The target is a bacterial NTP pyrophosphohydrolase MazG-like domain-containing protein.

Target sequence: MDIRQLQAHIKEFDHDPENKQQYFLKLIEEVGELSESIRKDATGQPTEDTIKGTIAEELYDVLYYVCALANVYEIDLEKTHQVKEILNKRKYNR

Starting binder sequence: SAERRRRQNLETALRIADKLQRWADEVMAKYERGEAISDGDIVVLKVYLFGYNAALRILEPEDAEAFRRRFAGAVAKAEEVFRIWEEANQ

Folding the sequences together gives this model.
């Protein structure tokens, strides 16, 4: 699954463009959870039985809300990546 | 609806502030038992304090006022943790 597919999936089930600020607050909440998991070095590959509180879970939840926020602002993250990649190649002579 | 959005925003704000309170309490308690405040502790607290302040800008004025009053102690404790850590790391 690529980032466009993830954005489309999230938009299908979780999309409230009338409350954009809620998505931002949720993103910050998940960054807090990520910081907790990093503090305790909660590493490892998650399974259905073991995923809670891991860095993997919290990284996904951060990505989820990045995608949800992009959706309510009508931002295509893949297109944004492509533009940024062009600019970065020029800036860093890559 | 506007009322649904207000309730959702307040619920999320309260979860963030409760986290700030709990983490400030836990970090200060371990410090009082003689354990050092770690960089990880500071990062967690700064993230939740950032969220607390972001919530104040998003909440309706009357909600923000009550929210600020309710969590003033948590904010003060987090700032005390920062002062202790900064003194230890100068």
């Amino acid at each position: 699954m690529d980032i466009r597919q993830l954005q489309a999936h999230i938009k299908e089930f979780d999309h409230d463009p009338e409350n954009k600020q809620q998505y931002f607050l949720k993103l910050i909440e998940e960054v807090g959870e990520l910081s907790e998991s990093i503090r305790k070095d909660a590493t490892g590959q998650p399974t259905e039985d073991t995923i809670k509180g891991t860095i993997a879970e919290e990284l996904y939840d951060v990505l989820y809300y990045v995608c949800a926020l992009a959706n309510v602002y009508e931002i295509d993250l893949e297109k944004t990546h492509q533009v940024k990649e062009i600019l970065n190649k020029r800036k860093y002579n890559r | 609806s506007a009322e649904r959005r207000r309730r959702q925003n307040l619920e999320t704000a309260l979860r963030i502030a409760d986290k700030l309170q709990r983490w400030a309490d836990e970090v200060m308690a371990k410090y009082e038992r003689g354990e050092a405040i770690s960089d990880g502790d500071i990062v967690v607290l700064k993230v939740y304090l950032f969220g607390y302040n972001a919530a104040l800008r998003i909440l309706e004025p009357e909600d923000a006022e009550a929210f600020r009053r309710r969590f003033a102690g948590a904010v003060a404790k987090a700032e005390e943790v920062f002062r202790i850590w900064e003194e230890a790391n100068q």

All structures and binding changes described here are computed predictions, not experimental observations.

Is the V47L variant predicted to bind more strongly than the starting design?

No, it is predicted to be far weaker. V47, on the binder's second helix, rests against the target's V31 and G32. Leucine touches the same pair, but the binder's K19 and W23 lose their bonds to target E36, and its V44 loses contact with target R39. The longer side chain may hold the helices apart where they need to fit closely. The starting design remains the current lead.

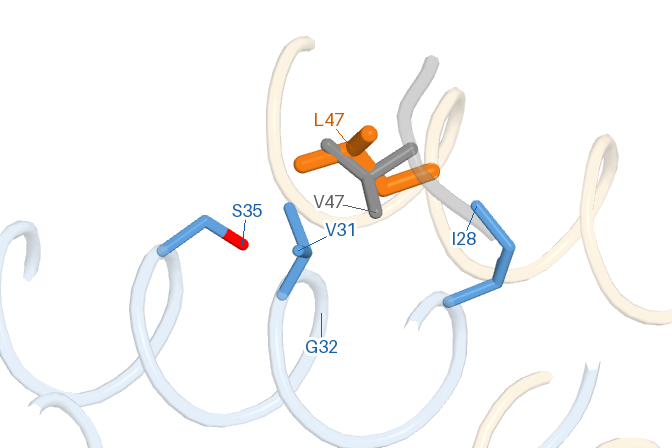
V47L is shown with the old side chain in gray, the new one in orange and target residues I28, V31, G32 and S35 in blue. Dashes in these pictures mark polar contacts in a single prediction; the discussion ignores those that don't recur across predictions.

Is N9L likely to make the binder stickier toward the target?

Yes, it is predicted to be stickier. N9, on the binder's first helix, hydrogen-bonds to N19 in a target loop. Leucine instead lies against Q21, Q22 and L25 on the target helix. Covering this patch with a nonpolar side chain appears to outweigh losing both the hydrogen bond and the contact between binder I58 and target L25. N9L is carried forward.

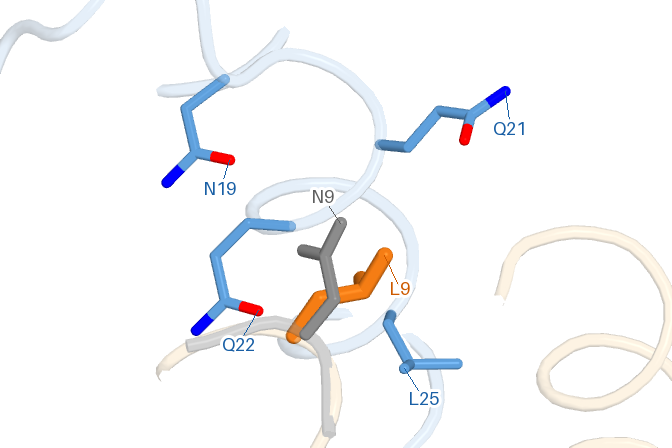
N9L is shown with target N19, Q21, Q22 and L25.

Can you tell me whether Q8E damages the interface?

Binding is expected to hold. Glutamine and glutamate have similar reach, and either one hydrogen-bonds from the binder's first helix to target N19. The added charge brings no evident benefit, so Q8 stays.

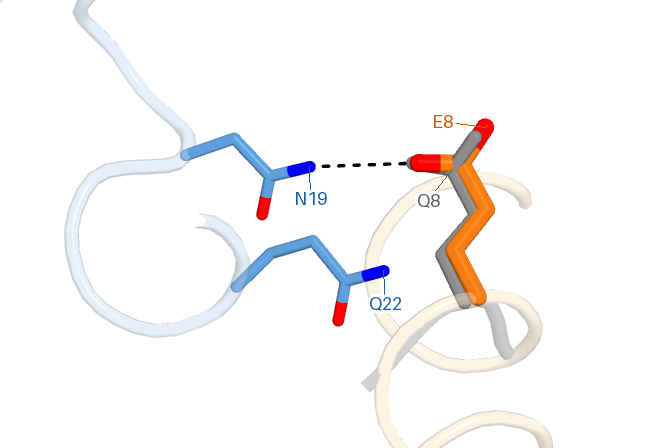
Q8E is shown with target N19 and Q22.

Is the I58T variant a stronger binder in the model?

No, it is predicted to bind about as well. On the binder's second helix, both isoleucine and the smaller, more polar threonine touch target Q21, a contact that apparently does not require a fully hydrophobic partner. The edit is not kept.

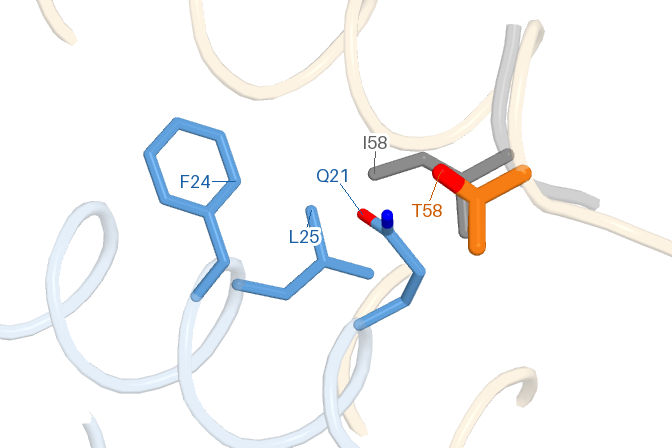
I58T is shown with target Q21, F24 and L25.

Does R15N/V44N weaken or strengthen predicted binding?

It weakens it in the model. On the binder's first helix, R15 trades a salt bridge with target E29 for a hydrogen bond. On the second, V44 sits against target S35, E36 and R39, whereas asparagine only hydrogen-bonds to S35. Binder K19 gains some contact with target E36. The lost charge pair or the lost nonpolar packing could be responsible, and this design alone cannot separate them. Both edits are dropped.

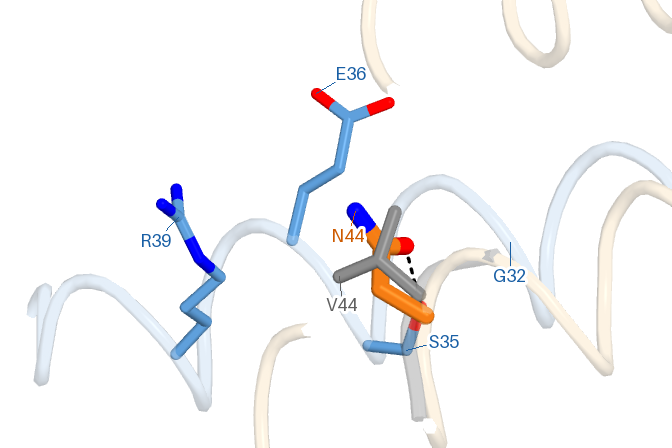
V44N is shown with target G32, S35, E36 and R39.

Is the R4H/I16P variant expected to bind more strongly than the current lead?

No, it is computed to be much weaker. Binder R4 forms a salt bridge with target D16, and binder I16 lies against target L25 and E29. Neither replacement keeps a lasting contact, and binder A55 also loses touch with target L25. Proline lacks the backbone hydrogen that a helix uses for bonding, so it may distort the first helix, where both edits sit. Their shares of the loss are unknown, and neither is kept.

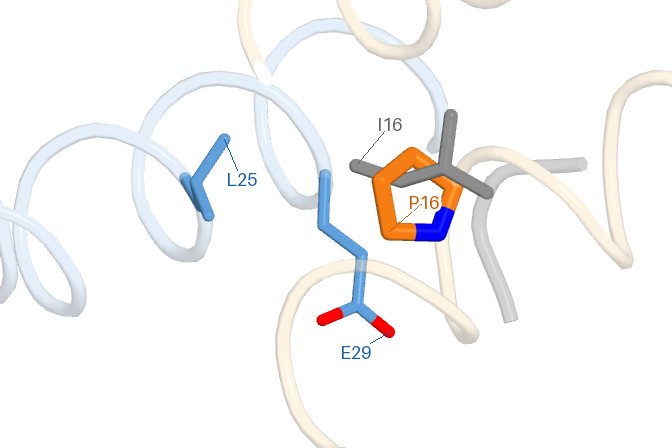
I16P is shown with target L25 and E29.

Is V43L likely to make the binder stickier?

No, predicted binding is essentially unchanged. V43, on the binder's second helix, only grazes target S35, and leucine reaches far enough to settle against it. Covering a small polar serine probably offers little hydrophobic reward. The current lead keeps V43.

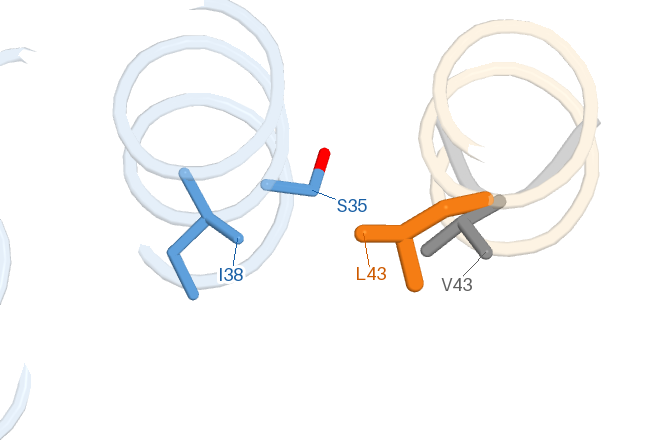
V43L is shown with target S35 and I38.

Does D41N damage the interface between binder and target?

No, modelled binding holds. D41, on the binder's second helix, forms a salt bridge with target R39, which the neutral asparagine hardly contacts. The charge pair thus seems dispensable in this design, at least with a small polar replacement. With nothing gained, D41 stays.

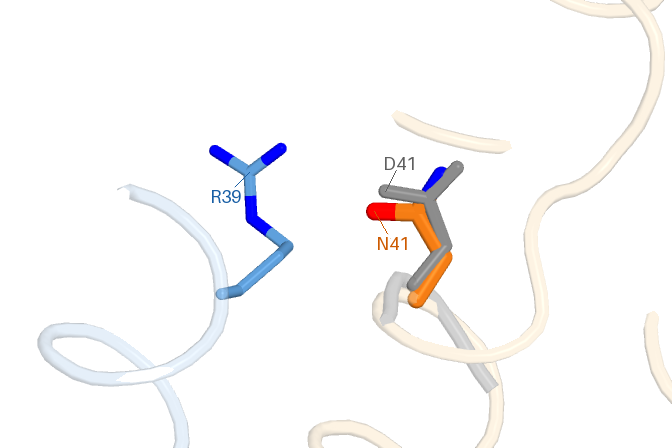
D41N is shown with target R39.

Is the W23Q variant a stronger binder in the model?

Yes, it is predicted to be stronger. W23, on the binder's first helix, hydrogen-bonds to target E36 and leans on E36 and R39. Glutamine hydrogen-bonds to both, and binder K30 no longer sits near the similarly positive R39. A flexible polar side chain probably suits this charged patch better than a bulky ring does. W23Q joins N9L in the current lead.

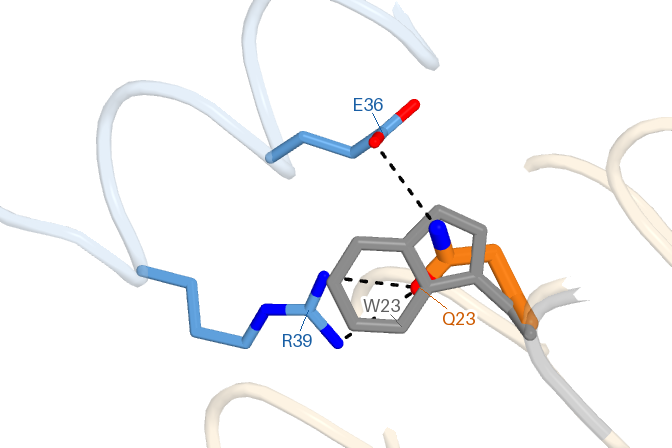
W23Q is shown with target E36 and R39.

Does D41L weaken or strengthen binding to the target?

It sharply weakens predicted binding. Leucine replaces the salt bridge to target R39 with simple packing. Binder Q23 also loses its hydrogen bond to R39, while binder L9 and I58 lose contact with target Q21 and L25, respectively. Since asparagine is tolerated in the earlier design, the trouble may be less the missing charge than an arginine left without polar partners. The edit is dropped.

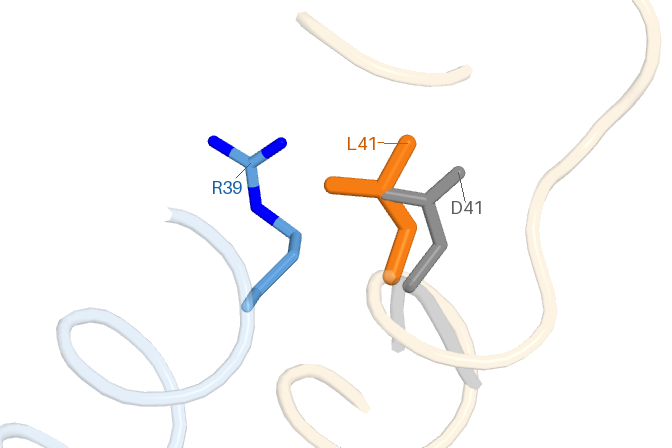
D41L is shown with target R39.

Is the Y48W variant predicted to bind more strongly than the current lead?

No, the two are equivalent in the model. From the binder's second helix, Y48 lies over target G32 and E36 and hydrogen-bonds to E36 and the backbone of G32 and E33. Tryptophan keeps the E36 bond and spreads onto target E29 and E33, but the backbone bonds vanish, as does the bond from binder Q23 to E36. Broader packing may just offset these losses. Y48 stays.

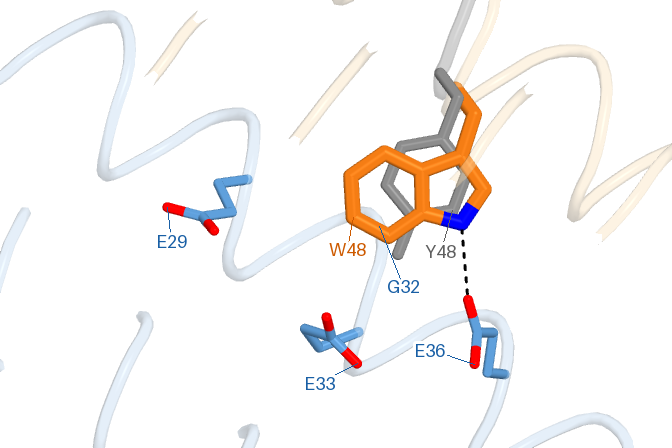
Y48W is shown with target E29, G32, E33 and E36.

Is R15A/D41P likely to make the binder stickier toward the target?

No, it is predicted to be far less sticky. Two salt bridges disappear: alanine scarcely reaches target E29, and proline merely rests against target R39. That arginine also loses its bond to binder Q23 and again has the positive binder K30 nearby. The pattern resembles D41L, though the loss cannot be assigned to one edit. Neither is kept.

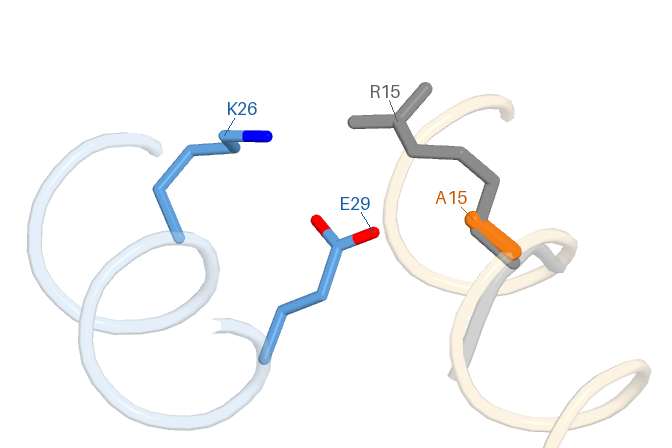
R15A is shown with target K26 and E29.

Can you tell me whether R15N alone damages the interface?

Binding is predicted to hold. Asparagine gives up the salt bridge to target E29 but also removes a positive charge near target K26, and binder K19 switches from target E36 to E29. These changes may cancel. The result points to V44N as the likelier cause of the R15N/V44N loss, although the lead has since changed. R15 stays.

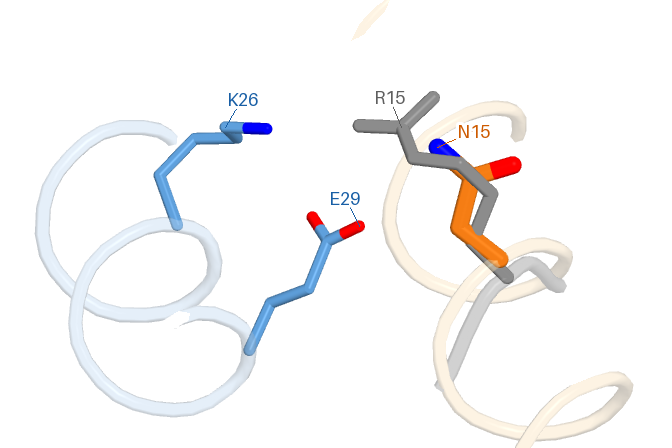
R15N is shown with target K26 and E29.

Is the T12I variant expected to be a stronger binder?

No, it binds about as well in the model. T12, on the binder's first helix, hydrogen-bonds to target Q22 and touches L25 and K26. Isoleucine fits against all three, and binder R15 is no longer close to target K26. A similarly branched shape seems able to make up for the hydrogen bond. The edit is not carried forward.

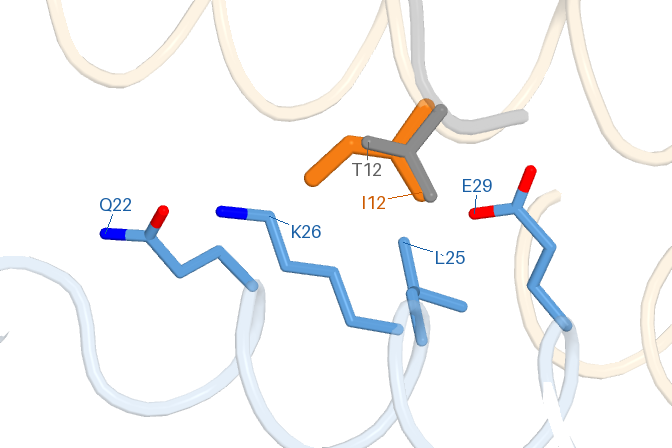
T12I is shown with target Q22, L25, K26 and E29.

Does D41Y/I58V weaken or strengthen binding?

Neither, as predicted binding is steady. Tyrosine lies against target R39 and hydrogen-bonds to it. R39 loses its bond to binder Q23 and has binder K30 nearby, but gains a salt bridge with binder E26. Valine at position 58 keeps target Q21 and loses L25. The edits are not separated, but the result fits the idea that R39 needs polar company. The current lead is unchanged.

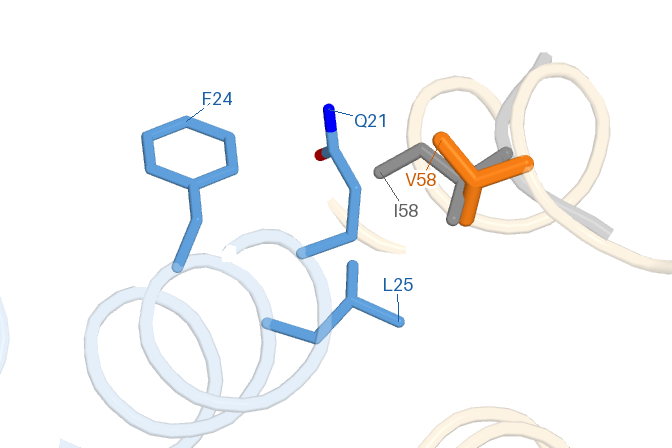
I58V is shown with target Q21, F24 and L25.

Is the T12Q variant predicted to bind more strongly than the current lead?

No, it is computed to be weaker. Glutamine touches target Q22, L25 and K26, but its hydrogen bond goes to E29 instead of Q22. Binder I16 loses contact with E29, and binder K19 swings there from target E36. That swing is tolerated with R15N, so a likelier explanation is that the longer side chain disturbs neighboring packing. T12 stays.

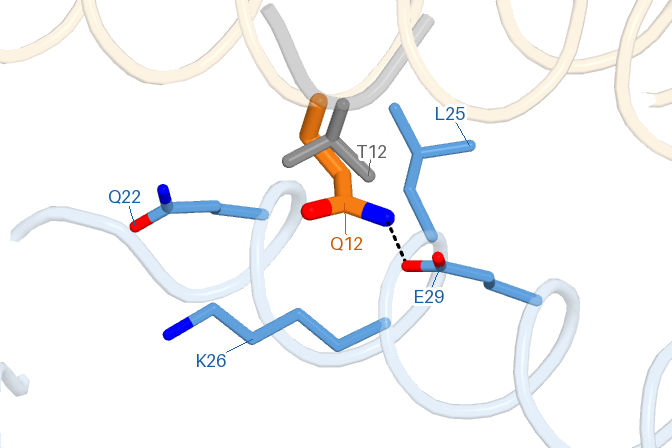
T12Q is shown with target Q22, L25, K26 and E29.

Is D25A/A54V likely to make the binder stickier?

Yes, the prediction is for stickier binding. A54, on the binder's second helix, only brushes target F24 and L25, whereas valine nestles against F24, L25 and I28. Position 25, on the binder's first helix, has no lasting target contact before or after. Filling the hydrophobic patch is a plausible reason for the gain, but alanine may also steady the first helix, and neither edit is tested alone. Both enter the current lead.

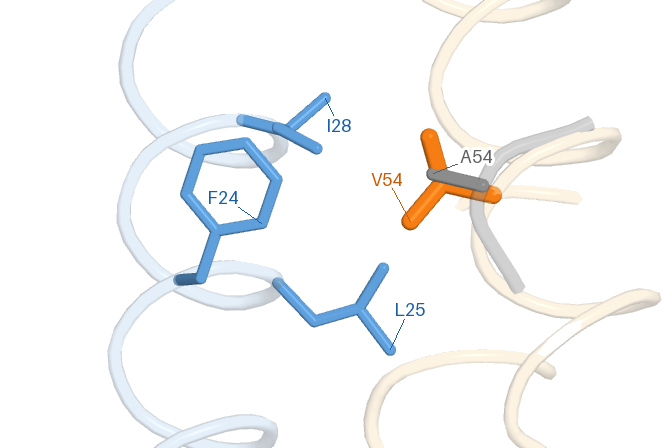
A54V is shown with target F24, L25 and I28.

Does Q23E damage the interface?

No, binding is expected to hold. Binder Q23 hydrogen-bonds to target E36 and R39, while glutamate forms a salt bridge with R39 and puts a negative charge beside E36. Attraction and repulsion probably balance, and Q23 stays.

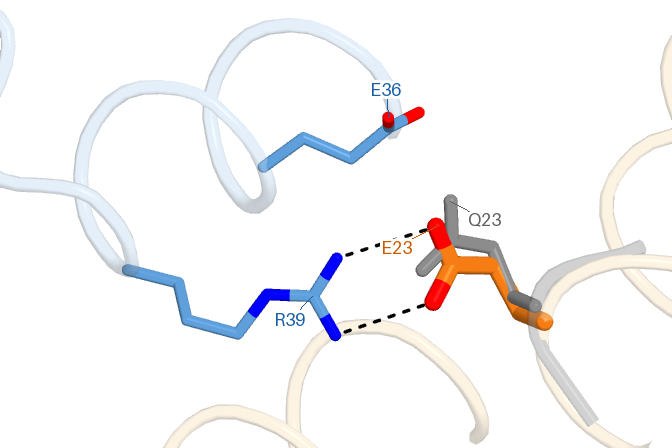
Q23E is shown with target E36 and R39.

Is the A55M variant a stronger binder in the model?

No, it is predicted to be weaker. Alanine and methionine both touch target L25 from the binder's second helix, but with methionine, binder V54 loses L25 and binder L9 loses target Q22. The long side chain seems to crowd a patch that is already filled. The edit is dropped.

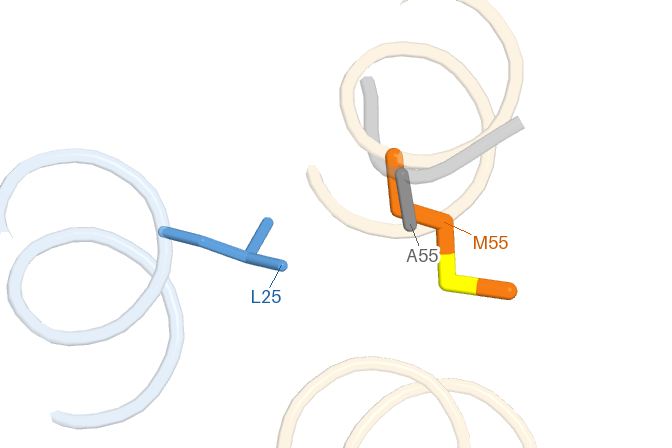
A55M is shown with target L25.

Which design comes out best overall?

The N9L/W23Q/D25A/A54V design does. It is predicted to bind far better than the starting design, and its interface is modelled with confidence.

Final binder sequence: SAERRRRQLLETALRIADKLQRQAAEVMAKYERGEAISDGDIVVLKVYLFGYNVALRILEPEDAEAFRRRFAGAVAKAEEVFRIWEEANQ

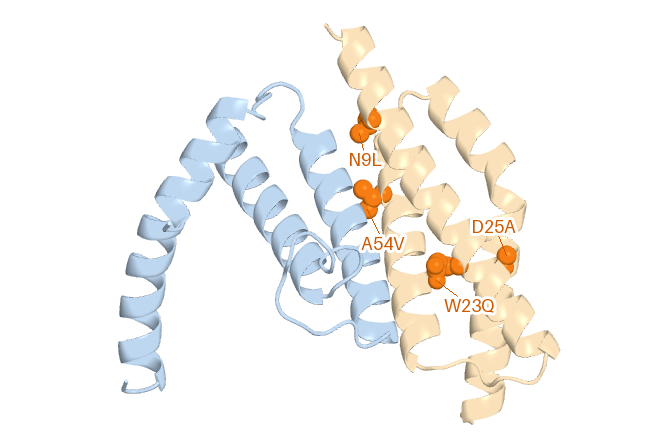
The final complex is shown with the target in pale blue, the binder in pale orange and the side chains that differ from the start as orange spheres.

What does this target want from a binder?

Around target F24, L25 and I28, the predictions favor well-fitted nonpolar side chains: binder L9, I16, F50 and V54, the last supported only together with D25A. They favor a small residue at binder position 55 and a compact, branched threonine or isoleucine at 12. Along target V31 to E36, they favor valine at binder position 47 and probably at 44, with an aromatic hydrogen-bond donor at 48.

At target E36 and R39, the predictions favor polar partners: glutamine or glutamate at binder position 23 and a side chain capable of hydrogen bonding at 41, alongside the salt bridges from binder K19 to target E33 and E36. Binder positions 8, 15, 43 and 58 tolerate some change without a predicted gain. The predictions argue against longer side chains at binder positions 12, 47 and 55, a purely nonpolar residue at 41 and, less certainly, proline in either contacting helix.